The target was a GP-PDE domain-containing protein from Actinomycetota, possibly a single domain of it.

Target sequence: MIVGRPDGRPLVVAHRGASVDRRENTVEAFEEAETQGADWVELDVRLSADGVLVVHHDAHFDDGRLVRETPADEVPDYVPNLAEAFEACGGMGVNVEVKNLPGDPDHDVSDQVCAAVAGLVAPTGRPTSY

Starting minibinder: MDVLRYLSDEDLERLIENLDYAKSLLRRRGKPVEDAEVRVFRDDNGNVEVEITVPEEDSPDDPVASVYFNPKRSPPFVIVLEKRRRRR

Modelled complex:
């Protein structure tokens, strides 16, 4: 559940970070979103081949590799893991969108991504939704 | 716009205020909000959505912000700053 602002103004959500001005789903986009005064960011997560949550919208990287088949240490440099993204988000709330659509080439009917997200978020105490 | 005619006066006033607030956020980011166009519709989730598009830069059809209103939600107003991609 997303909590409203104390001053009664609407929440401002930066979709995939400050994606108007920076590359979406990157540390730079998340840091810029906080600088610009967003209250929450929305970001997209998928699992790497070795079970690491990485922040990326599409099932493939620009080079054509499947995220799910790529070890985390081999993802493109601009692709953060979720822990790095949380750090970049500073004090903002984070809406974690788990990318596990039916029809995606990496679809996981057991929804292992949601379980991994819950395990990462619970120790932090950060306001998070999905 | 037909969707606006069915809002209460209070909800319409709040929508206009939040549209102005969204424009102020965009102005602080250097966007040419005085040239902005708005598109208002009811989305599939029952929200009133106001899309804000500035014609200057990339695609004139890509919104740079949206204001969502749904009186059944808490909070009932949310502003999303985004550049629309092909799909979510």
């Amino acid at each position: 559940m997303i909590v409203g602002r104390p001053d009664g103004r609407p929440l401002v959500v930066a979709h995939r970070g400050a994606s108007v001005d920076r590359r979406e789903n990157t540390v730079e986009a998340f840091e810029e979103a906080e600088t610009q005064g967003a209250d929450w960011v929305e970001l997209d997560v998928r699992l790497s081949a070795d079970g690491v949550l990485v922040v990326h919208h599409d099932a493939h990287f620009d080079d054509g590799r499947l995220v799910r088949e790529t070890p985390a240490d081999e993802v493109p440099d601009y692709v953060p893991n979720l822990a790095e993204a949380f750090e970049a988000c500073g004090g903002m709330g984070v809406n974690v969108e788990v990318k596990n659509l039916p029809g995606d080439p990496d679809h996981d009917v057991s929804d292992q991504v949601c379980a991994a997200v819950a395990g990462l978020v619970a120790p932090t105490g950060r306001p998070t939704s999905y | 716009m037909d969707v606006l005619r069915y809002l209460s006066d209070e909800d319409l006033e709040r929508l206009i205020e939040n549209l102005d607030y969204a424009k102020s956020l965009l102005r602080r980011r250097g966007k040419p909000v005085e040239d902005a166009e708005v598109r208002v519709f009811r989305d599939d989730n029952g929200n009133v959505e106001v899309e804000i598009t500035v014609p200057e830069e990339d695609s004139p059809d890509d919104p740079v912000a949206s204001v969502y209103f749904n009186p059944k939600r808490s909070p009932p107003f949310v502003i999303v700053l985004e550049k629309r991609r092909r799909r979510r």

All structures and binding outcomes below were predicted by computer, and none was measured.

The first mutant changed binder Val78 to Thr, and computed binding went down. Val78, in strand 4, had only grazed target Pro10, Leu11 and Val13, and the mutant could not be placed reliably on the target. A hydroxyl may have suited these nonpolar neighbors poorly in this background, but such faint contacts explained little. The starting design remained the baseline.

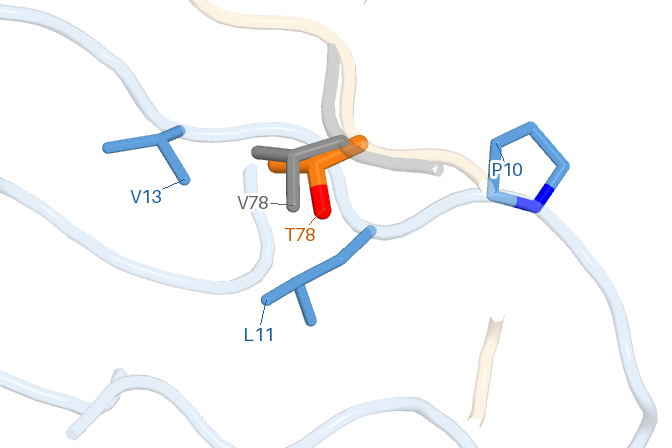
Binder Val78 to Thr beside target Pro10, Leu11 and Val13, with the old side chain in gray, the new one in orange and target residues in blue. These views use one predicted model apiece and draw its polar contacts as dashes; some don't hold up in repeat predictions, and the text doesn't count them.

Changing binder Glu56 to Arg, Asp61 to Tyr and Lys83 to Arg gave a large predicted gain. In strand 5, Lys83 had rested on target Val20, whereas Arg83 lay against target Ser19 and hydrogen-bonded with it through backbone atoms. Positions 56 (loop) and 61 (strand 3) made no lasting contact before or after. The binder shifted, bringing its Lys31 and Pro63 onto target Val20 and pairing its Phe77 backbone with target Leu11, while the contacts lost included a salt bridge from binder Arg29 to target Asp21. No single substitution could be credited, and all three entered the baseline.

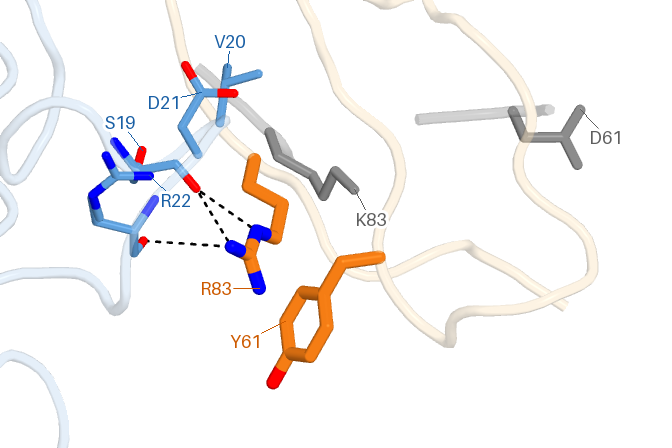
Binder Lys83 to Arg and Asp61 to Tyr, with target Ser19, Val20, Asp21 and Arg22.

A mutant with binder Tyr21 to Glu and Phe77 to Met came out far behind in the prediction. Both rings, from helix 1 and strand 4 respectively, had lain against target Pro10. Glu21 kept that contact and added a salt bridge to target Arg9, but Met77 left Pro10 and gave up the backbone pairing with target Leu11. Binder Lys31 and Pro63 also came off target Val20. The new charge pair apparently could not make up for the lost packing.

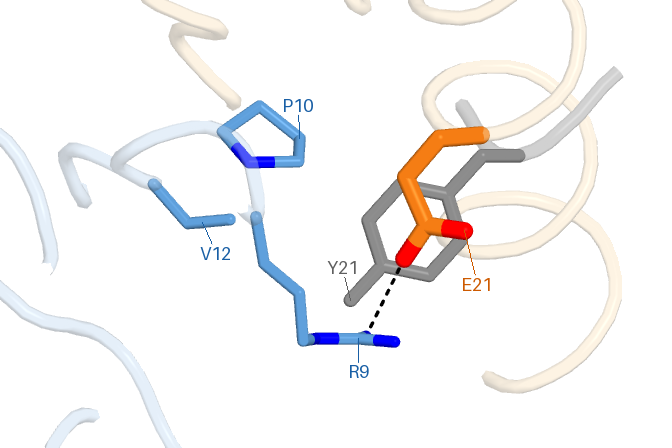
Binder Tyr21 to Glu, with target Arg9, Pro10 and Val12.

Computed binding fell steeply with binder Leu25 to Phe, Lys31 to Glu and Leu81 to Phe. In the baseline, Leu25 of helix 1 touched target Val12, the loop residue Lys31 formed a salt bridge with target Asp21, and Leu81 of strand 4 paired its backbone with target Val13 and His15. No dependable complex emerged for the mutant. Repulsion between Glu31 and the target aspartate, or crowding by the larger rings, could have been responsible.

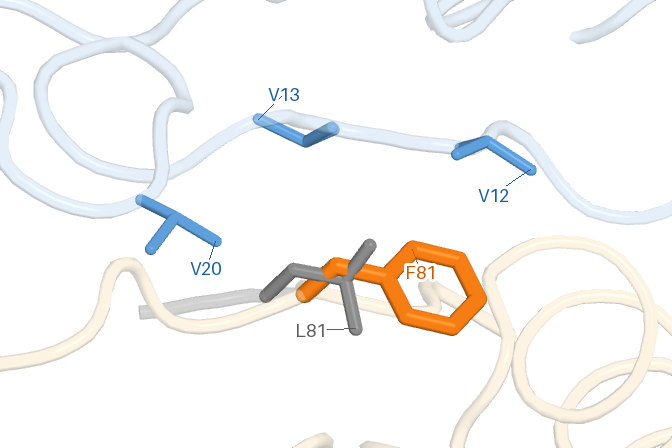
Binder Leu81 to Phe, with target Val12, Val13 and Val20.

Together, binder Pro63 to Ile, Phe77 to Asn and Leu81 to Glu were predicted to diminish binding greatly. Pro63 of strand 3 had sat against target Val20, Phe77 had covered target Pro10, and Leu81 had been part of the strand pairing. The mutant's position was uncertain, but polar side chains at 77 and 81 plausibly matched this largely nonpolar stretch of the target badly.

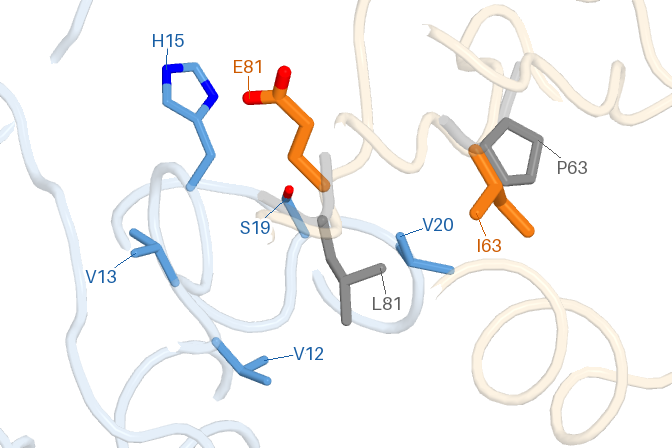
Binder Leu81 to Glu and Pro63 to Ile, overlaid on the baseline's pose, with target Val12, Val13, His15, Ser19 and Val20.

The combination of binder Tyr21 to Phe, Val80 to Glu and Leu81 to Phe produced a large predicted loss. Val80, in strand 4, had leaned on target Val13, so glutamate there would have brought a charge to a hydrophobic contact. With no clear binding mode for the mutant, this could not be separated from the missing hydroxyl at 21 or the added bulk at 81.

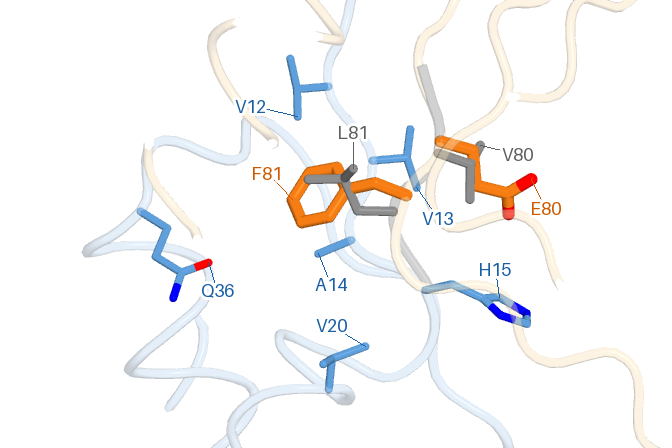
Binder Leu81 to Phe and Val80 to Glu, with target Val12, Val13, His15 and Val20.

With binder Glu82 to Asn alone, computed binding dropped sharply. This loop glutamate had lain against target His15 and hydrogen-bonded to it, and the mutant found no well-defined place on the target. Asparagine is shorter and uncharged, and may have been unable to engage the histidine in the same way.

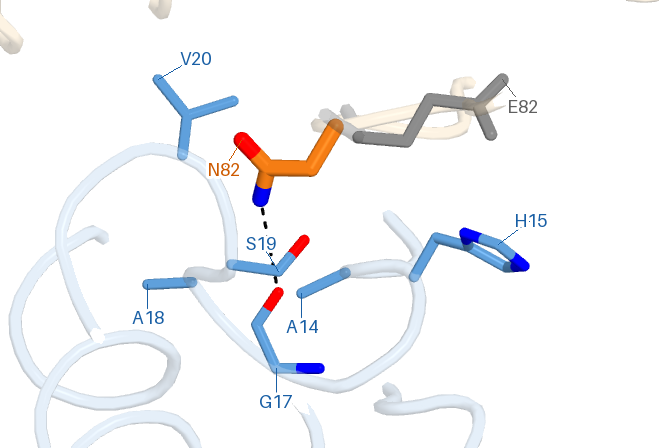
Binder Glu82 to Asn, with target His15, Ser19 and Val20.

The mutant carrying binder Phe77 to Tyr and Val78 to Thr came out ahead in the prediction and became the baseline. Tyr77 stayed on target Pro10, though without the backbone bond to target Leu11, and Thr78 only brushed those residues. Elsewhere, binder Arg14 gained a hydrogen bond to the backbone of target Gly8, binder Tyr21 reached target Val12, and binder Pro75 met target Leu11. Since Thr78 alone had been unfavorable earlier, either the tyrosine drove the gain or threonine behaved differently in this background.

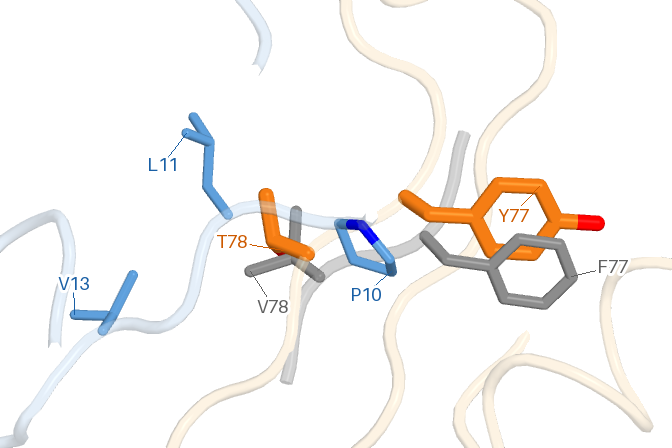
Binder Phe77 to Tyr and Val78 to Thr, with target Pro10, Leu11 and Val13.

Binder Lys31 to Glu, Thr78 to Asp and Glu82 to Arg led to a large predicted loss. The mutant could not be positioned with any certainty, and each substitution offered a possible cause. Glu31 reversed the charge facing target Asp21, Asp78 put an acid near target Pro10 and Leu11, and Arg82 replaced the glutamate that had touched target His15.

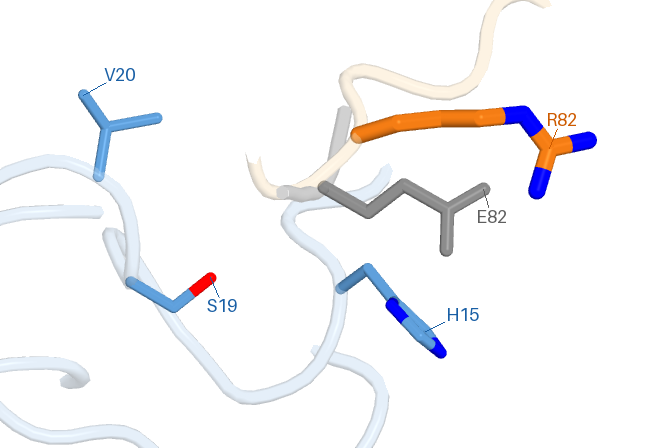
Binder Glu82 to Arg, with target His15, Ser19 and Val20.

On its own, binder Tyr77 to Arg was predicted to diminish binding severely. The tyrosine had rested on target Pro10, and no trustworthy complex was obtained without it. Aromatic faces sit well against proline rings, a fit that a flexible, charged side chain probably could not reproduce.

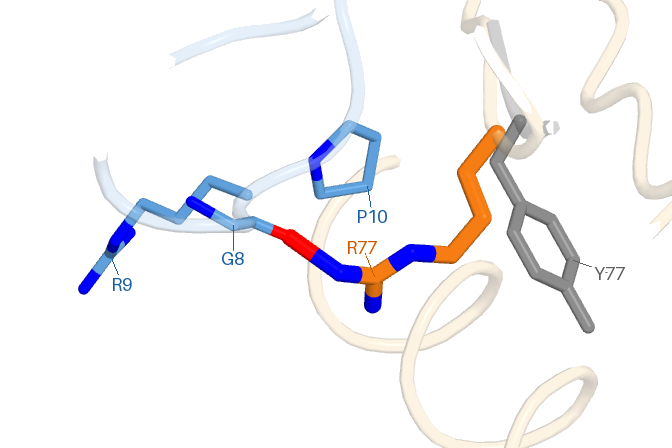
Binder Tyr77 to Arg, with target Gly8, Arg9 and Pro10.

Changing binder Tyr77 to Trp was predicted to boost binding, and the substitution was carried forward. Trp77 lay on target Pro10 just as tyrosine had, so no new partner accounted for the gain. The broader indole may have covered the proline more fully, consistent with the poor showing of mutants bearing Met, Asn or Arg here.

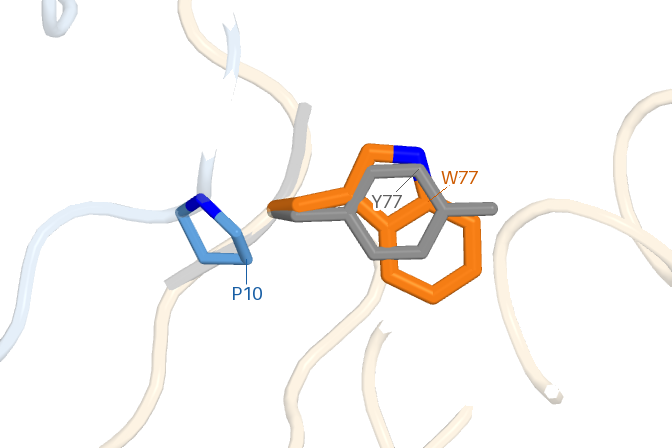
Binder Tyr77 to Trp, with target Pro10.

Binder Tyr21 to Ala with Leu25 to Gln sent computed binding far down. These neighbors on one face of helix 1 had shared target Val12, with Tyr21 also spanning target Arg9 and Pro10. The mutant had no settled orientation. Removing the ring and making the leucine polar likely stripped the helix of much of its hydrophobic contact surface.

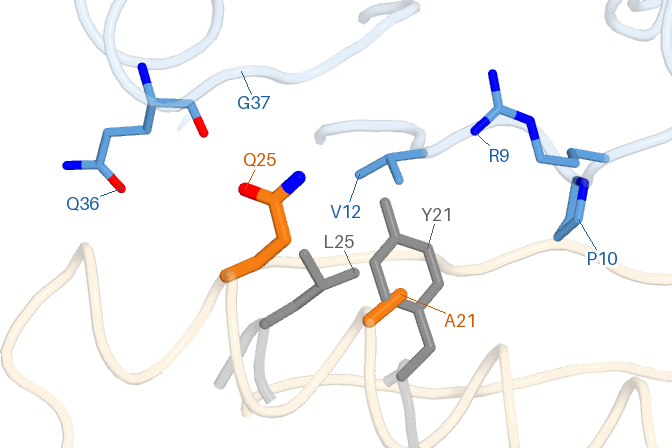
Binder Tyr21 to Ala and Leu25 to Gln, with target Arg9, Pro10, Val12 and Gln36.

Binder Arg28 to Glu with Lys31 to Arg yielded a predicted gain, and both joined the baseline. Position 28, in helix 1, had no persistent target contact in either form, and Arg31 preserved the lysine's packing against target Val20 and salt bridge with target Asp21. Binder Glu82 moved from target His15 to Val20 and gained a backbone hydrogen bond to target Ser19, despite nearing the like-charged Asp21, while binder Arg83 stopped packing against Ser19. The contacts did not show which substitution mattered.

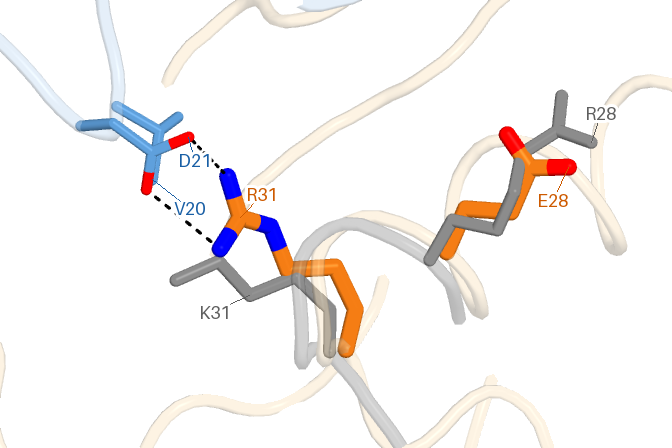
Binder Lys31 to Arg and Arg28 to Glu, with target Val20 and Asp21.

The mutant with binder Arg31 to Gln and Pro63 to Leu came out behind in the prediction. Leu63 still touched target Val20, but Gln31 held neither Val20 nor target Asp21, and binder Glu82 returned to target His15. Loss of the positive charge at 31 was the likelier cause, although it was not tested alone.

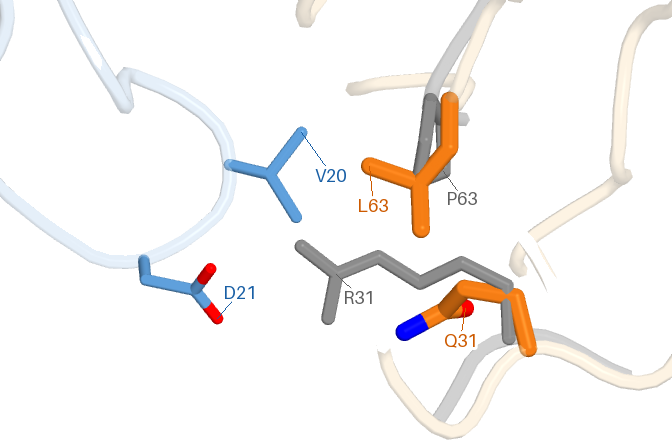
Binder Arg31 to Gln and Pro63 to Leu, with target Val20 and Asp21.

For binder Arg29 to Leu and Glu82 to Lys, the predicted loss was large. Arg29, in helix 1, had hydrogen-bonded to both the side chain and the backbone of target Gln36, which a leucine side chain cannot do. Lys82 might have been expected to relieve the repulsion near target Asp21, but the mutant gave no credible complex in which to judge this.

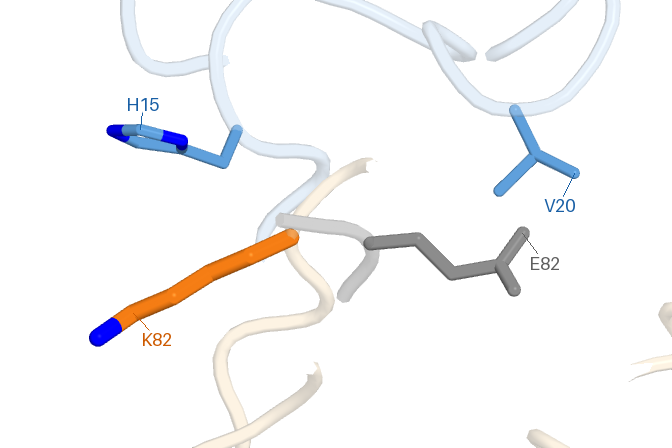
Binder Glu82 to Lys, with target His15 and Val20.

Binder Tyr21 to Leu, Leu25 to Trp and Val80 to Tyr lowered computed binding substantially. Trp25 kept target Val12 and reached target Gln36, and Tyr80 stayed on target Val13, but Leu21 merely skimmed target Pro10 where tyrosine had made broad contact. Binder Arg31 lost target Val20 and Asp21, and binder Arg29 took over the salt bridge while releasing the backbone of Gln36. The missing ring at 21 and the added bulk nearby may have unsettled the fit.

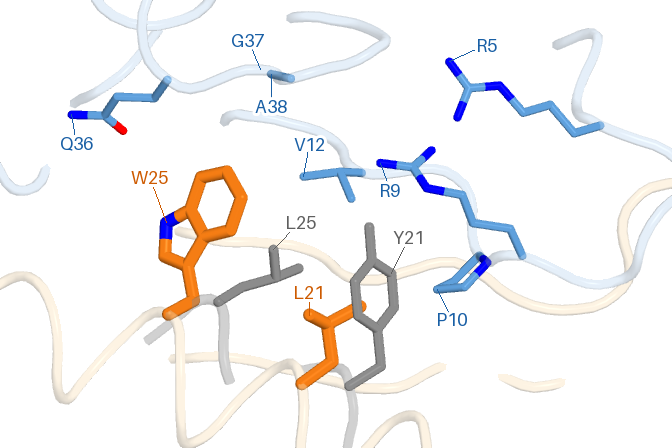
Binder Tyr21 to Leu and Leu25 to Trp, with target Arg9, Pro10, Val12 and Gln36.

The best design overall came out far ahead of the start in predicted binding and had a confidently modelled interface. Relative to the starting binder, it carried Arg28 to Glu, Lys31 to Arg, Glu56 to Arg, Asp61 to Tyr, Phe77 to Trp, Val78 to Thr and Lys83 to Arg.

Final sequence: MDVLRYLSDEDLERLIENLDYAKSLLRERGRPVEDAEVRVFRDDNGNVEVEITVPREDSPYDPVASVYFNPKRSPPWTIVLERRRRRR

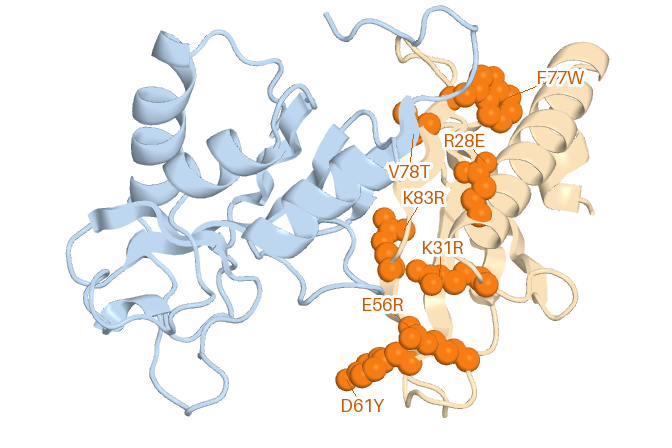
The whole final complex, with the target in pale blue, the binder in pale orange and side chains that differ from the start as orange spheres.

The predictions favored a binder that paired a strand with the target, joining the backbones of binder Ile79 and Leu81 to target Leu11, Val13 and His15, and surrounded that pairing with nonpolar side chains. Target Pro10 was best served by aromatic rings, Tyr at binder position 21 and Trp at 77. Target Val12 and Val13 were met by moderately sized aliphatic residues, binder Leu25, Val80 and Leu81. Around this core, the predictions favored a positive residue at binder 31 for target Asp21, Arg at 29 for target Gln36, and Glu at 82 with Arg at 83 along the target segment from His15 to Val20. Binder Arg84, never varied, added a salt bridge to target Glu24.

The predictions disfavored nonaromatic residues at binder 21 or 77, polar or bulky aromatic residues at 25, 80 or 81, a neutral or acidic residue at 31, and every replacement tried for Glu82. Among these preferences, only those at 77 and 82 had support from single substitutions, and the rest were inferred from combined mutants.